Stepwise mutation of a nanobody directed at bacterial ribosomal protein bL25

Target, large ribosomal subunit protein bL25: MAHIKLEVKKREISGNQCRKLRRDGILPAVVYGKDQESLMIQLPTSMFYKTYKESGKTNVIDLTIDQKSTPVIIHSIDIDPVFNEARHIDFLAVDLKQKIQTQVPLVFVGEPIGVKEKGAVLVTNFEEIEVEALPDDIPSEIEINVESLEDIGDSITVESLPKNDLYEIVSDMASTIAVLVAQSTEEDFASDEGETLVDENGEEIVRDTEESGENTNPEGGKSTETGSKEKTE

Starting nanobody (VHH, 118 residues): QVQLQESGGGLVQAGGSLRLSCAASGTTFSLLNMGWYRQAPGKERELVAGINTGGSTRYADSVKSRFTISRDNAKNTVYLQMNSLKPEDTAVYYCAAWYRSRPFSPYWGQGTQVTVSS

Backbone model:
């Protein structure tokens, strides 16, 4: 498949001056990787969005710098999550004949039966998963359908992901990607575990600074060991 | 597939209030970033307010302090409370949603008309 082409320019402006570039519709970026020293570059923001719409995160892009073309993938994007705007791009130069390991986004599609009907909470332990493949074979994302998760304790593991001959998932097969857990009350999410507890009548029982028991529910995301102390309020 | 349904638009006098709602289905709502955009006749669609999965919000300068975005994950719904409405707020308002892992590829609702008369 023909690679998407993207022409960029070397960049001398760095640091705080990159804010001015962004206001002018110019997106700062860097390219690095195998046989490539880190090089500051820039490109029109509108061209990046157009390219990204066609390439996704993982498809190979032929990046042209000073009339020299280098195959790259997007390694990471610094995104303003509320305005959904790119702020900086890391490009990784690749060898098309050599397998690489890279992070591939997970997309959780659907709504679990347990969330819809039983008030469970879906906790995701990974937003990305590491795969190994030739650059042209890296999937842009892995969709994970969560609709079948019905009961608290139901989970999706790496082992349950669809197998594909073009890439190999390098994460531990027993790793849990997503799990349904019991919903804590809104008080549990907001309360200071040593500050406020309520009895059965709803009366606040924390009068002093005293330690109280807490249940930790893991928050989703990249940390499997993030012990949230926000069990109660 | 993510589906978004807006409601709450209509005709209102200047200085009045409206509350827009957007119900999402076909997805785990707590994983979506959400936003409200608007498009007045002859103008480009613009972001009005956004709210991420963690509840952080941002607003366009033109609506700051008058509009409030909020979300109710239990009801799979995002809201836009619009107070002190002005004729300049007249537009079609669109709900938008996107997965964090699919940046720049929002799902859109069909839009709801808001008309503010003097």
């Amino acid at each position: 498949m023909a690679h998407i082409k993207l022409e960029v320019k070397k960049r001398e402006i760095s640091g705080n001056q990159c804010r001015k570039l962004r206001r002018d519709g110019i997106l700062p970026a860097v390219v690095y990787g195998k046989d490539q020293e880190s090089l500051m570059i820039q490109l029109p923001t509108s061209m990046f969005y157009k390219t990204y719409k066609e390439s996704g995160k993982t498809n190979v892009i032929d990046l042209t710098i000073d009339q020299k073309s280098t195959p790259v993938i997007i390694h990471s994007i610094d995104i303003d999550p509320v305005f959904n705007e790119a702020r900086h791009i890391d490009f990784l130069a690749v060898d098309l004949k050599q397998k690489i390991q890279t992070q591939v986004p997970l997309v959780f599609v659907g709504e679990p039966i347990g969330v819809k009907e039983k008030g469970a909470v879906l906790v995701t332990n990974f937003e990305e998963i590491e795969v190994e493949a030739l650059p042209d074979d890296i999937p842009s994302e892995i969709e994970i359908n969560v609709e079948s998760l019905e009961d608290i304790g139901d989970s999706i593991t790496v082992e349950s992901l669809p197998k594909n001959d073009l890439y190999e998932i390098v994460s531990d097969m027993a790793s849990t990607i997503a799990v349904l857990v019991a919903q804590s009350t809104e008080e549990d999410f907001a309360s200071d575990e040593g500050e406020t507890l309520v009895d059965e009548n709803g009366e606040e029982i924390v009068r002093d600074t005293e330690e109280s028991g807490e249940n930790t529910n893991p928050e989703g995301g990249k940390s499997t060991e993030t012990g949230s102390k926000e069990k109660t309020e | 597939q993510v589906q978004l349904q807006e409601s709450g638009g209509g005709l209102v006098q200047a200085g009045g209030s409206l509350r827009l709602s957007c119900a999402a289905s076909g997805t785990t709502f707590s994983l979506l970033n959400m936003g409200w955009y608007r498009q007045a006749p002859g103008k480009e669609r613009e972001l009005v307010a956004g709210i991420n999965t963690g509840g952080s919000t941002r607003y366009a300068d033109s609506v700051k302090s008058r509009f409030t975005i909020s979300r109710d994950n239990a009801k799979n719904t995002v809201y836009l409370q619009m107070n002190s409405l002005k004729p300049e707020d007249t537009a079609v308002y669109y709900c938008a949603a996107w997965y964090r892992s699919r940046p720049f590829s929002p799902y859109w609702g069909q839009g709801t008309q808001v008309t503010v008369s003097s």

In the starting model, CDR1 lay against target Phe108, Gly110, Leu122 and Thr124, and CDR2 met target Val82 and Phe83. CDR3 spanned the target's Pro105–Val107 strand, nearby glutamates and a largely hydrophobic patch around Tyr49, Tyr52, Ile77 and Ile79. All structures and changes in binding were computed, not measured. Numbering is sequential along each chain, with no antibody scheme applied. Each step mutated the working design, meaning the best nanobody so far.

Step 1. p.Gly50Arg in CDR2 was expected to weaken the complex. Gly50 had only grazed target Val82, and the variant could not be placed reliably. Arginine may have been too bulky for this spot, and glycine was retained.

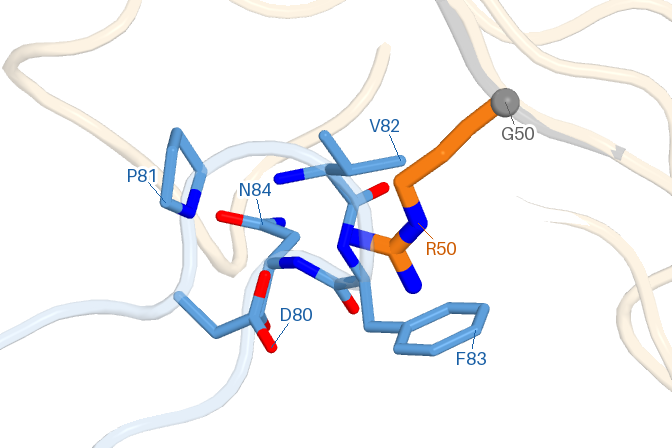
p.Gly50Arg overlaid on the earlier pose near target Val82 and Phe83, with the old residue gray, the new one orange and target residues blue. Dashes in these pictures mark polar contacts in a single prediction; the text goes by what most predictions agree on, which may be fewer bonds.

Step 2. Introducing p.Arg102Ile in CDR3 gave tighter predicted binding. Arg102 had rested on target Val107 and formed salt bridges with target Glu141 and Glu143. Isoleucine gave up the charge pairing and covered both Pro105 and Val107 of the target, while binder Ser101 reached target Glu127 and binder Phe104 reached target Phe48. A branched aliphatic side chain apparently suited this nonpolar strand surface. The mutation was carried forward.

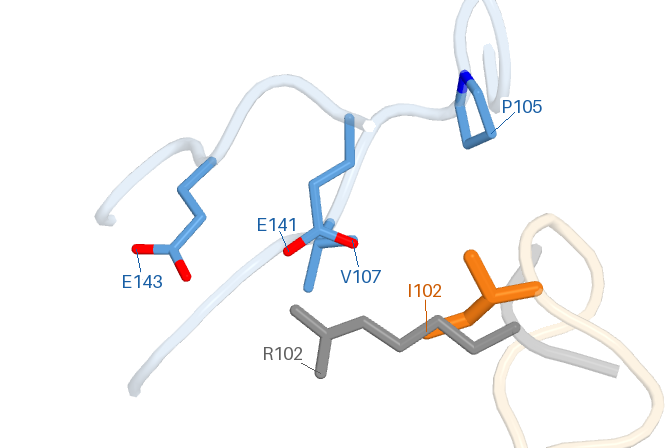
p.Arg102Ile with target Pro105, Val107, Glu141 and Glu143.

Step 3. For the p.Thr28Ile variant in CDR1, computed affinity fell relative to the working design. Isoleucine kept the contact with target Leu122 and added target Val146, but lost threonine's main-chain and side-chain hydrogen bonds to the backbone of target Gly110. Binder Ser101 also exchanged its bond to target Leu106 for contact with target Glu128. The added nonpolar contact probably could not repay the lost bonds, and Thr28 was kept.

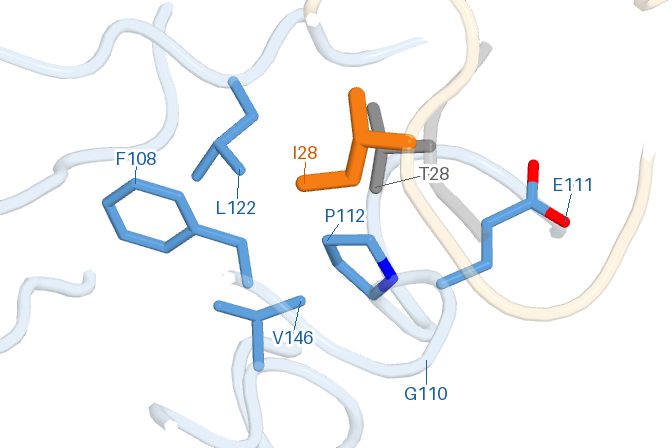
p.Thr28Ile with target Gly110, Leu122 and Val146.

Step 4. p.Trp98Asn in CDR3 was expected to strengthen the complex. Tryptophan had leaned on target Asn84, whereas asparagine made no lasting target contact. Elsewhere, binder Gly26 gained a main-chain hydrogen bond with target Gly110, and binder Ser101 met target Glu128 while releasing target Leu106. The benefit may have been indirect, with the loops settling differently once the large ring was gone. This variant became the working design.

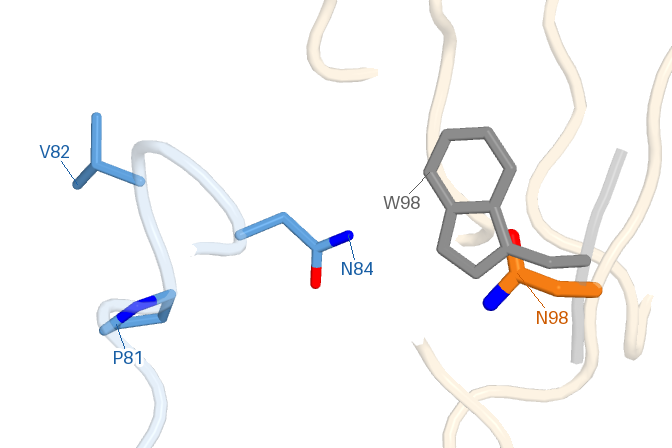
p.Trp98Asn with target Pro81, Val82 and Asn84.

Step 5. Introducing p.Ile102Phe gave looser predicted binding. Isoleucine now rested on target Pro105 alone, and the ring extended to target Val107 and Glu141 as well. However, the pose shifted. Although binder Pro103 gained a backbone hydrogen bond to target Asn84, binder Ser101 lost its packing against target Glu127 and Glu128, and binder Phe104 left target Phe48. The larger residue seemed to fit at its neighbours' expense, so Ile102 stayed.

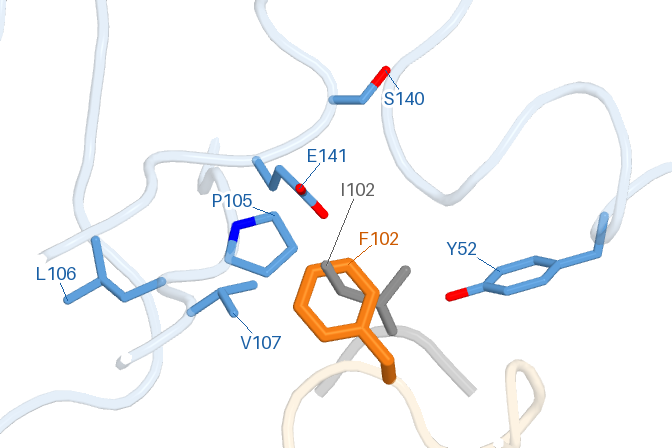
p.Ile102Phe with target Pro105, Val107 and Glu141.

Step 6. For the p.Ser101Asn variant in CDR3, modelled affinity fell. Serine had hydrogen-bonded to the backbone of target Glu127 and lain against target Glu127 and Glu128. Asparagine added a bond to the backbone of target Leu106 but lost the Glu128 contact, the pose moved, and binder Leu31 left target Thr124. The longer side chain may have displaced the nanobody, and it was not adopted.

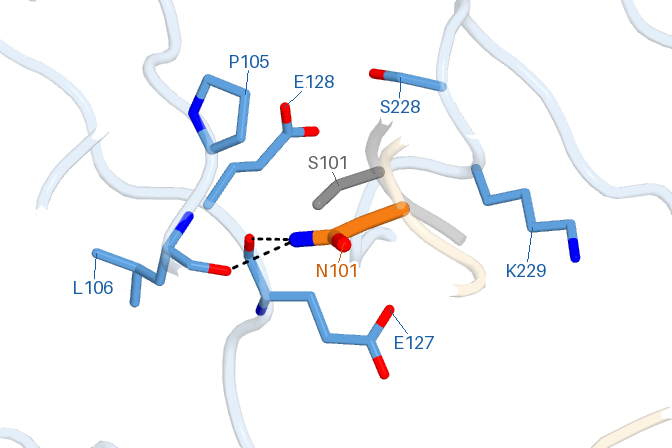
p.Ser101Asn with target Leu106, Glu127 and Glu128.

Step 7. p.Gly55Phe + p.Pro103Trp was expected to weaken the complex greatly. Gly55 in CDR2 had made no stable contact, while Pro103 in CDR3 had sat on target Ile79. No dependable pose emerged, and the pair was dropped. Replacing a compact, rigid proline could have distorted CDR3, but neither mutation was tested alone.

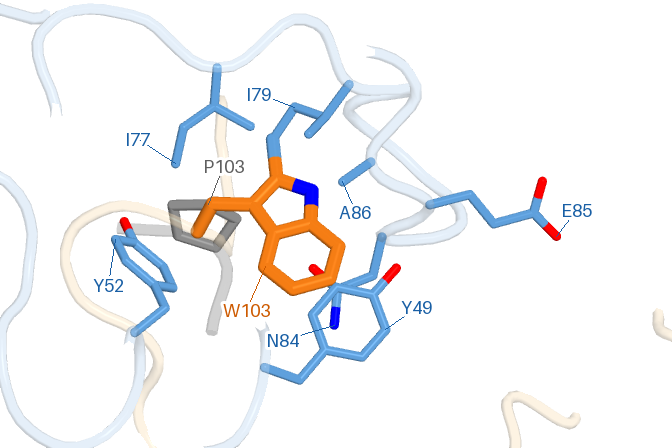
p.Pro103Trp with target Tyr52, Ile79 and Asn84.

Step 8. Introducing p.Thr27Met in CDR1 loosened predicted binding. Threonine had hydrogen-bonded to the backbone of target Phe108, whereas methionine only brushed target Phe108 and Gly110. Binder Thr28 took up bonds and packing with target Phe108, but lost its main-chain bond to target Gly110 and its contact with target Leu122. The long side chain appeared to rearrange the loop, and Thr27 was retained.

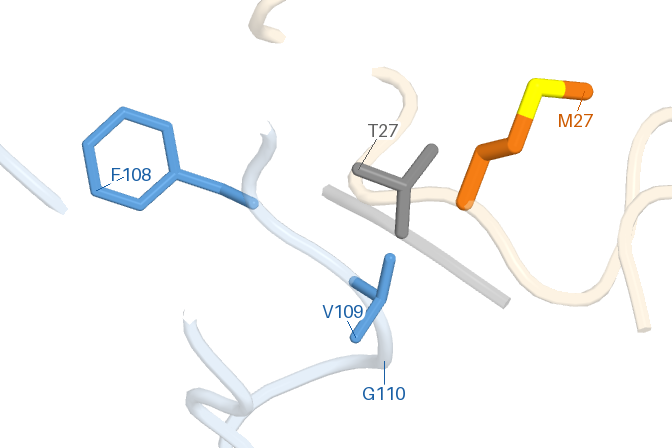
p.Thr27Met with target Phe108, Val109 and Gly110.

Step 9. For the p.Ile102Ala variant, computed affinity fell sharply. No reliable pose was obtained, but a methyl group was presumably too short to cover target Pro105 as isoleucine had. With steps 2 and 5, this suggested a preference for a medium-sized hydrophobic residue. Ile102 was kept.

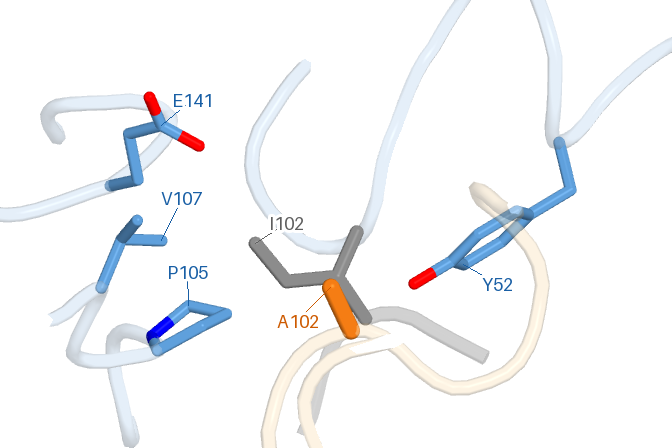
p.Ile102Ala with target Pro105 and Val107.

Step 10. p.Phe104Lys in CDR3 was expected to weaken the complex severely. The ring had nestled among target Phe48, Tyr49 and Tyr52 on a helix and target Ile77, Ile79, Glu85 and Ala86 on strands. The variant could not be positioned with confidence and was discarded. A flexible, charged side chain was probably a poor match for this mostly nonpolar pocket.

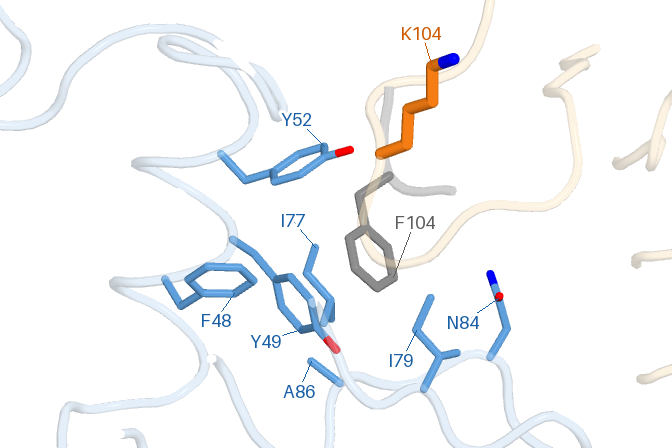
p.Phe104Lys overlaid on the earlier pose among target Phe48, Tyr49, Tyr52, Ile77 and Ile79.

Step 11. Introducing p.Gly54Asp + p.Arg58Asn in CDR2 gave tighter predicted binding. Binder position 54 made no persistent target contact before or after. Arg58 had hydrogen-bonded to the backbone of target Phe83, whereas Asn58 merely skimmed target Val82. These contacts did not explain the gain. A less positive nanobody might suit this acidic target, but neither mutation could be credited separately. Both were carried forward.

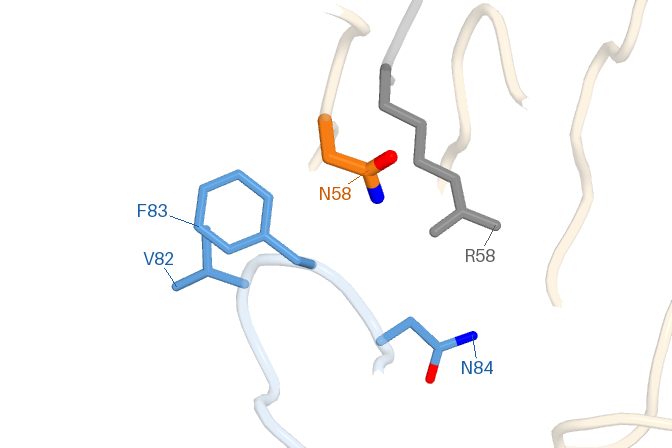
p.Arg58Asn with target Val82, Phe83 and Asn84.

Step 12. For the p.Arg100Tyr + p.Ser101Ala variant in CDR3, modelled affinity fell steeply. Both new residues still touched target Glu127, but arginine's salt bridge to it and serine's hydrogen bond to its backbone were gone, as was serine's packing against target Pro105 and Glu128. Leaving this glutamate without its polar partners probably contributed, although each mutation's share was unknown. Neither was kept.

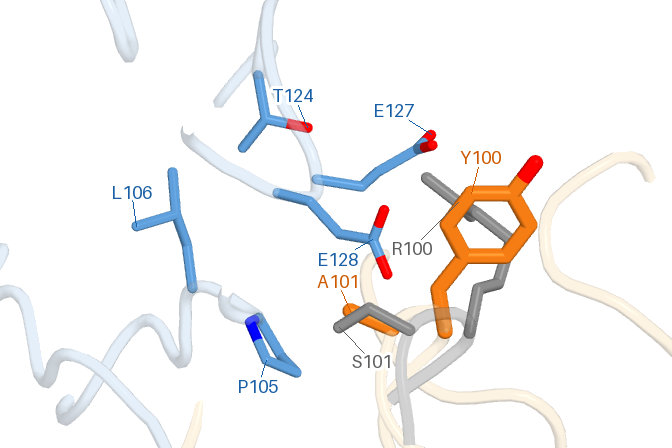
p.Arg100Tyr + p.Ser101Ala with target Pro105, Glu127 and Glu128.

Step 13. p.Arg100Ile + p.Ser101Asp was expected to weaken the complex greatly. The pair removed the positive partner of target Glu127 and put a carboxylate where serine had lain against target Glu127 and Glu128. Charge repulsion was plausible, though there was no trustworthy pose to examine. The working design was unchanged.

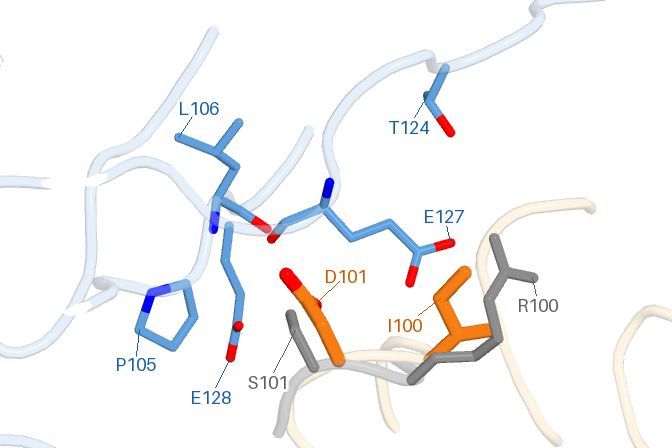
p.Arg100Ile + p.Ser101Asp overlaid on the earlier pose beside target Glu127 and Glu128.

Step 14. Introducing p.Thr27Tyr gave much looser predicted binding. Tyrosine lost the bond to the backbone of target Phe108 and made only glancing contact with target Phe108–Gly110. The nanobody shifted, binder Thr28 lost its main-chain bond to target Gly110 and its packing on target Leu122, and binder Ser101 left target Glu128. As with methionine, bulk seemed to unseat the neighbouring residue, and Thr27 stayed.

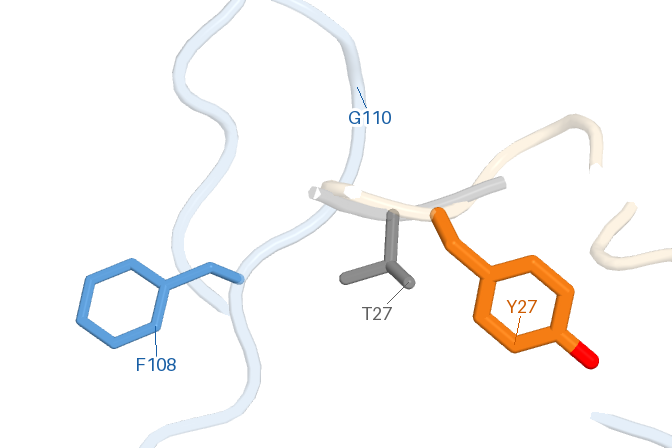
p.Thr27Tyr with target Phe108 and Gly110.

Step 15. For the p.Arg100Thr + p.Phe104Met variant, computed affinity fell far below that of the working design. The pair removed both the charge facing target Glu127 and the ring in the hydrophobic pocket, and the model found no convincing placement. Either loss could have been responsible, and both mutations were set aside.

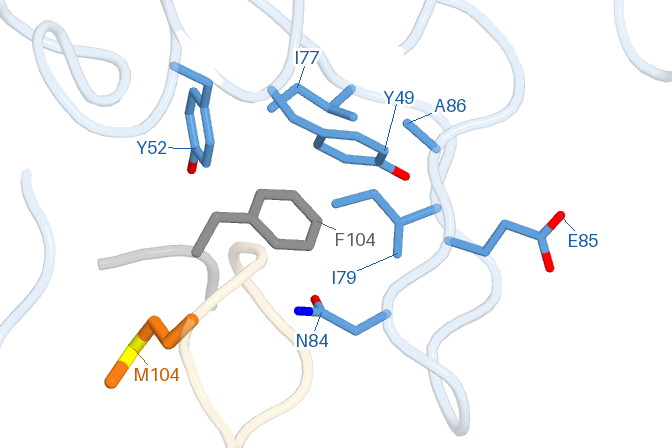
p.Phe104Met with target Tyr49, Tyr52, Ile77 and Ile79.

Step 16. p.Arg100Leu + p.Phe104Leu was expected to weaken the complex severely. Leu100 touched target Glu127 without a salt bridge. Leu104 met target Tyr52, Ile79, Asn84 and Ala86 but no longer reached Phe48, Tyr49, Ile77 or Glu85. Binder Ser101 moved its hydrogen bond from target Glu127 to Leu106 and left Glu128, while the backbone of binder Pro103 bonded to target Tyr52. An underfilled pocket and the lost charge pair may both have mattered. The variant was dropped.

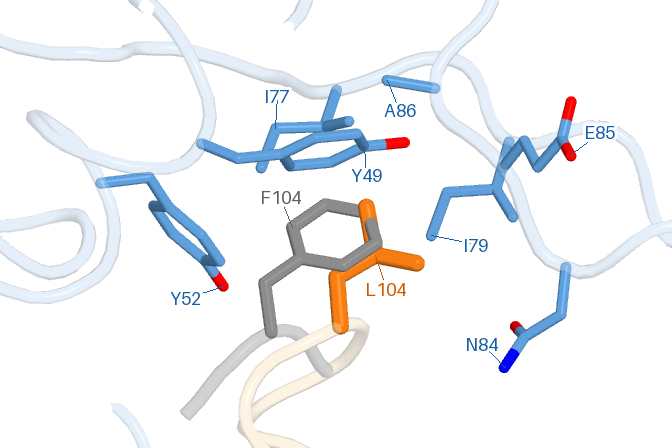
p.Phe104Leu with target Tyr52, Ile79, Asn84 and Ala86.

Step 17. Introducing p.Thr27Val left predicted binding about level. Valine lost the hydrogen bond to target Phe108 and only lightly touched target Phe108, Gly110 and Glu111, but binder Thr28 kept its contacts. Binder Tyr99 gained packing against target Phe108, and binder Ser101 again switched its bond to target Leu106 and left Glu128. Since valine resembles threonine in shape, a small, branched side chain seemed more important here than the hydroxyl. Thr27 was retained.

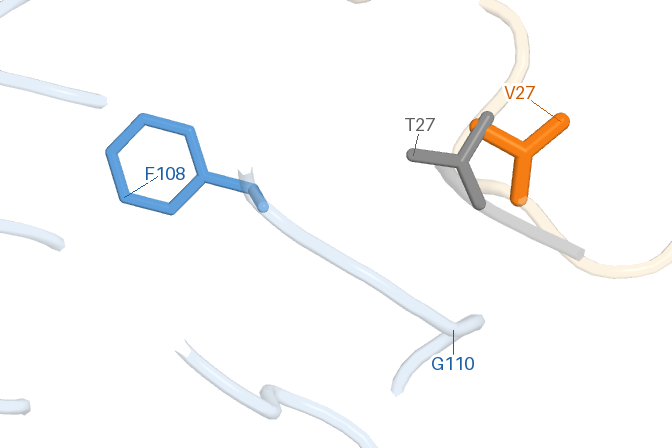
p.Thr27Val with target Phe108 and Gly110.

The best design was that of step 11, carrying p.Gly54Asp + p.Arg58Asn + p.Trp98Asn + p.Arg102Ile. It was predicted to bind far better than the starting nanobody, and its interface was modelled with confidence.

Final sequence: QVQLQESGGGLVQAGGSLRLSCAASGTTFSLLNMGWYRQAPGKERELVAGINTDGSTNYADSVKSRFTISRDNAKNTVYLQMNSLKPEDTAVYYCAANYRSIPFSPYWGQGTQVTVSS

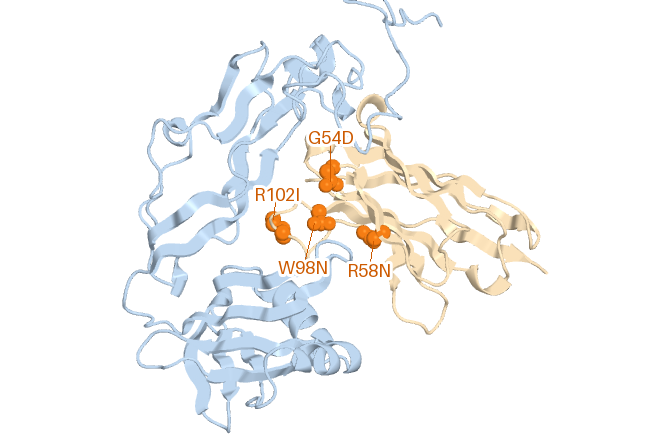
The final complex, with the target pale blue, the nanobody pale orange and side chains that differ from the start as orange spheres.

The predictions favored a binder that held this target through CDR3 and CDR1. In CDR3, they favored phenylalanine at 104 to fill the pocket between the target's helix and strands, a medium-sized aliphatic residue at 102 over target Pro105, and a small polar residue at 101 against the backbone of target Glu127. Binder Arg100, paired with target Glu127, and binder Pro103, on target Ile79, also appeared worth keeping, although neither was mutated alone. In CDR1, the predictions favored threonine at 28 to bond with the backbone of target Gly110 and a small, branched residue at 27. At the margins, they preferred asparagine to tryptophan at binder position 98, and favored binder Asp54 and Asn58 as a pair. They disfavored arginine at 50, bulk at 27, alanine or phenylalanine at 102, lysine at 104, and mutations that gained a local contact while disturbing the rest of the interface.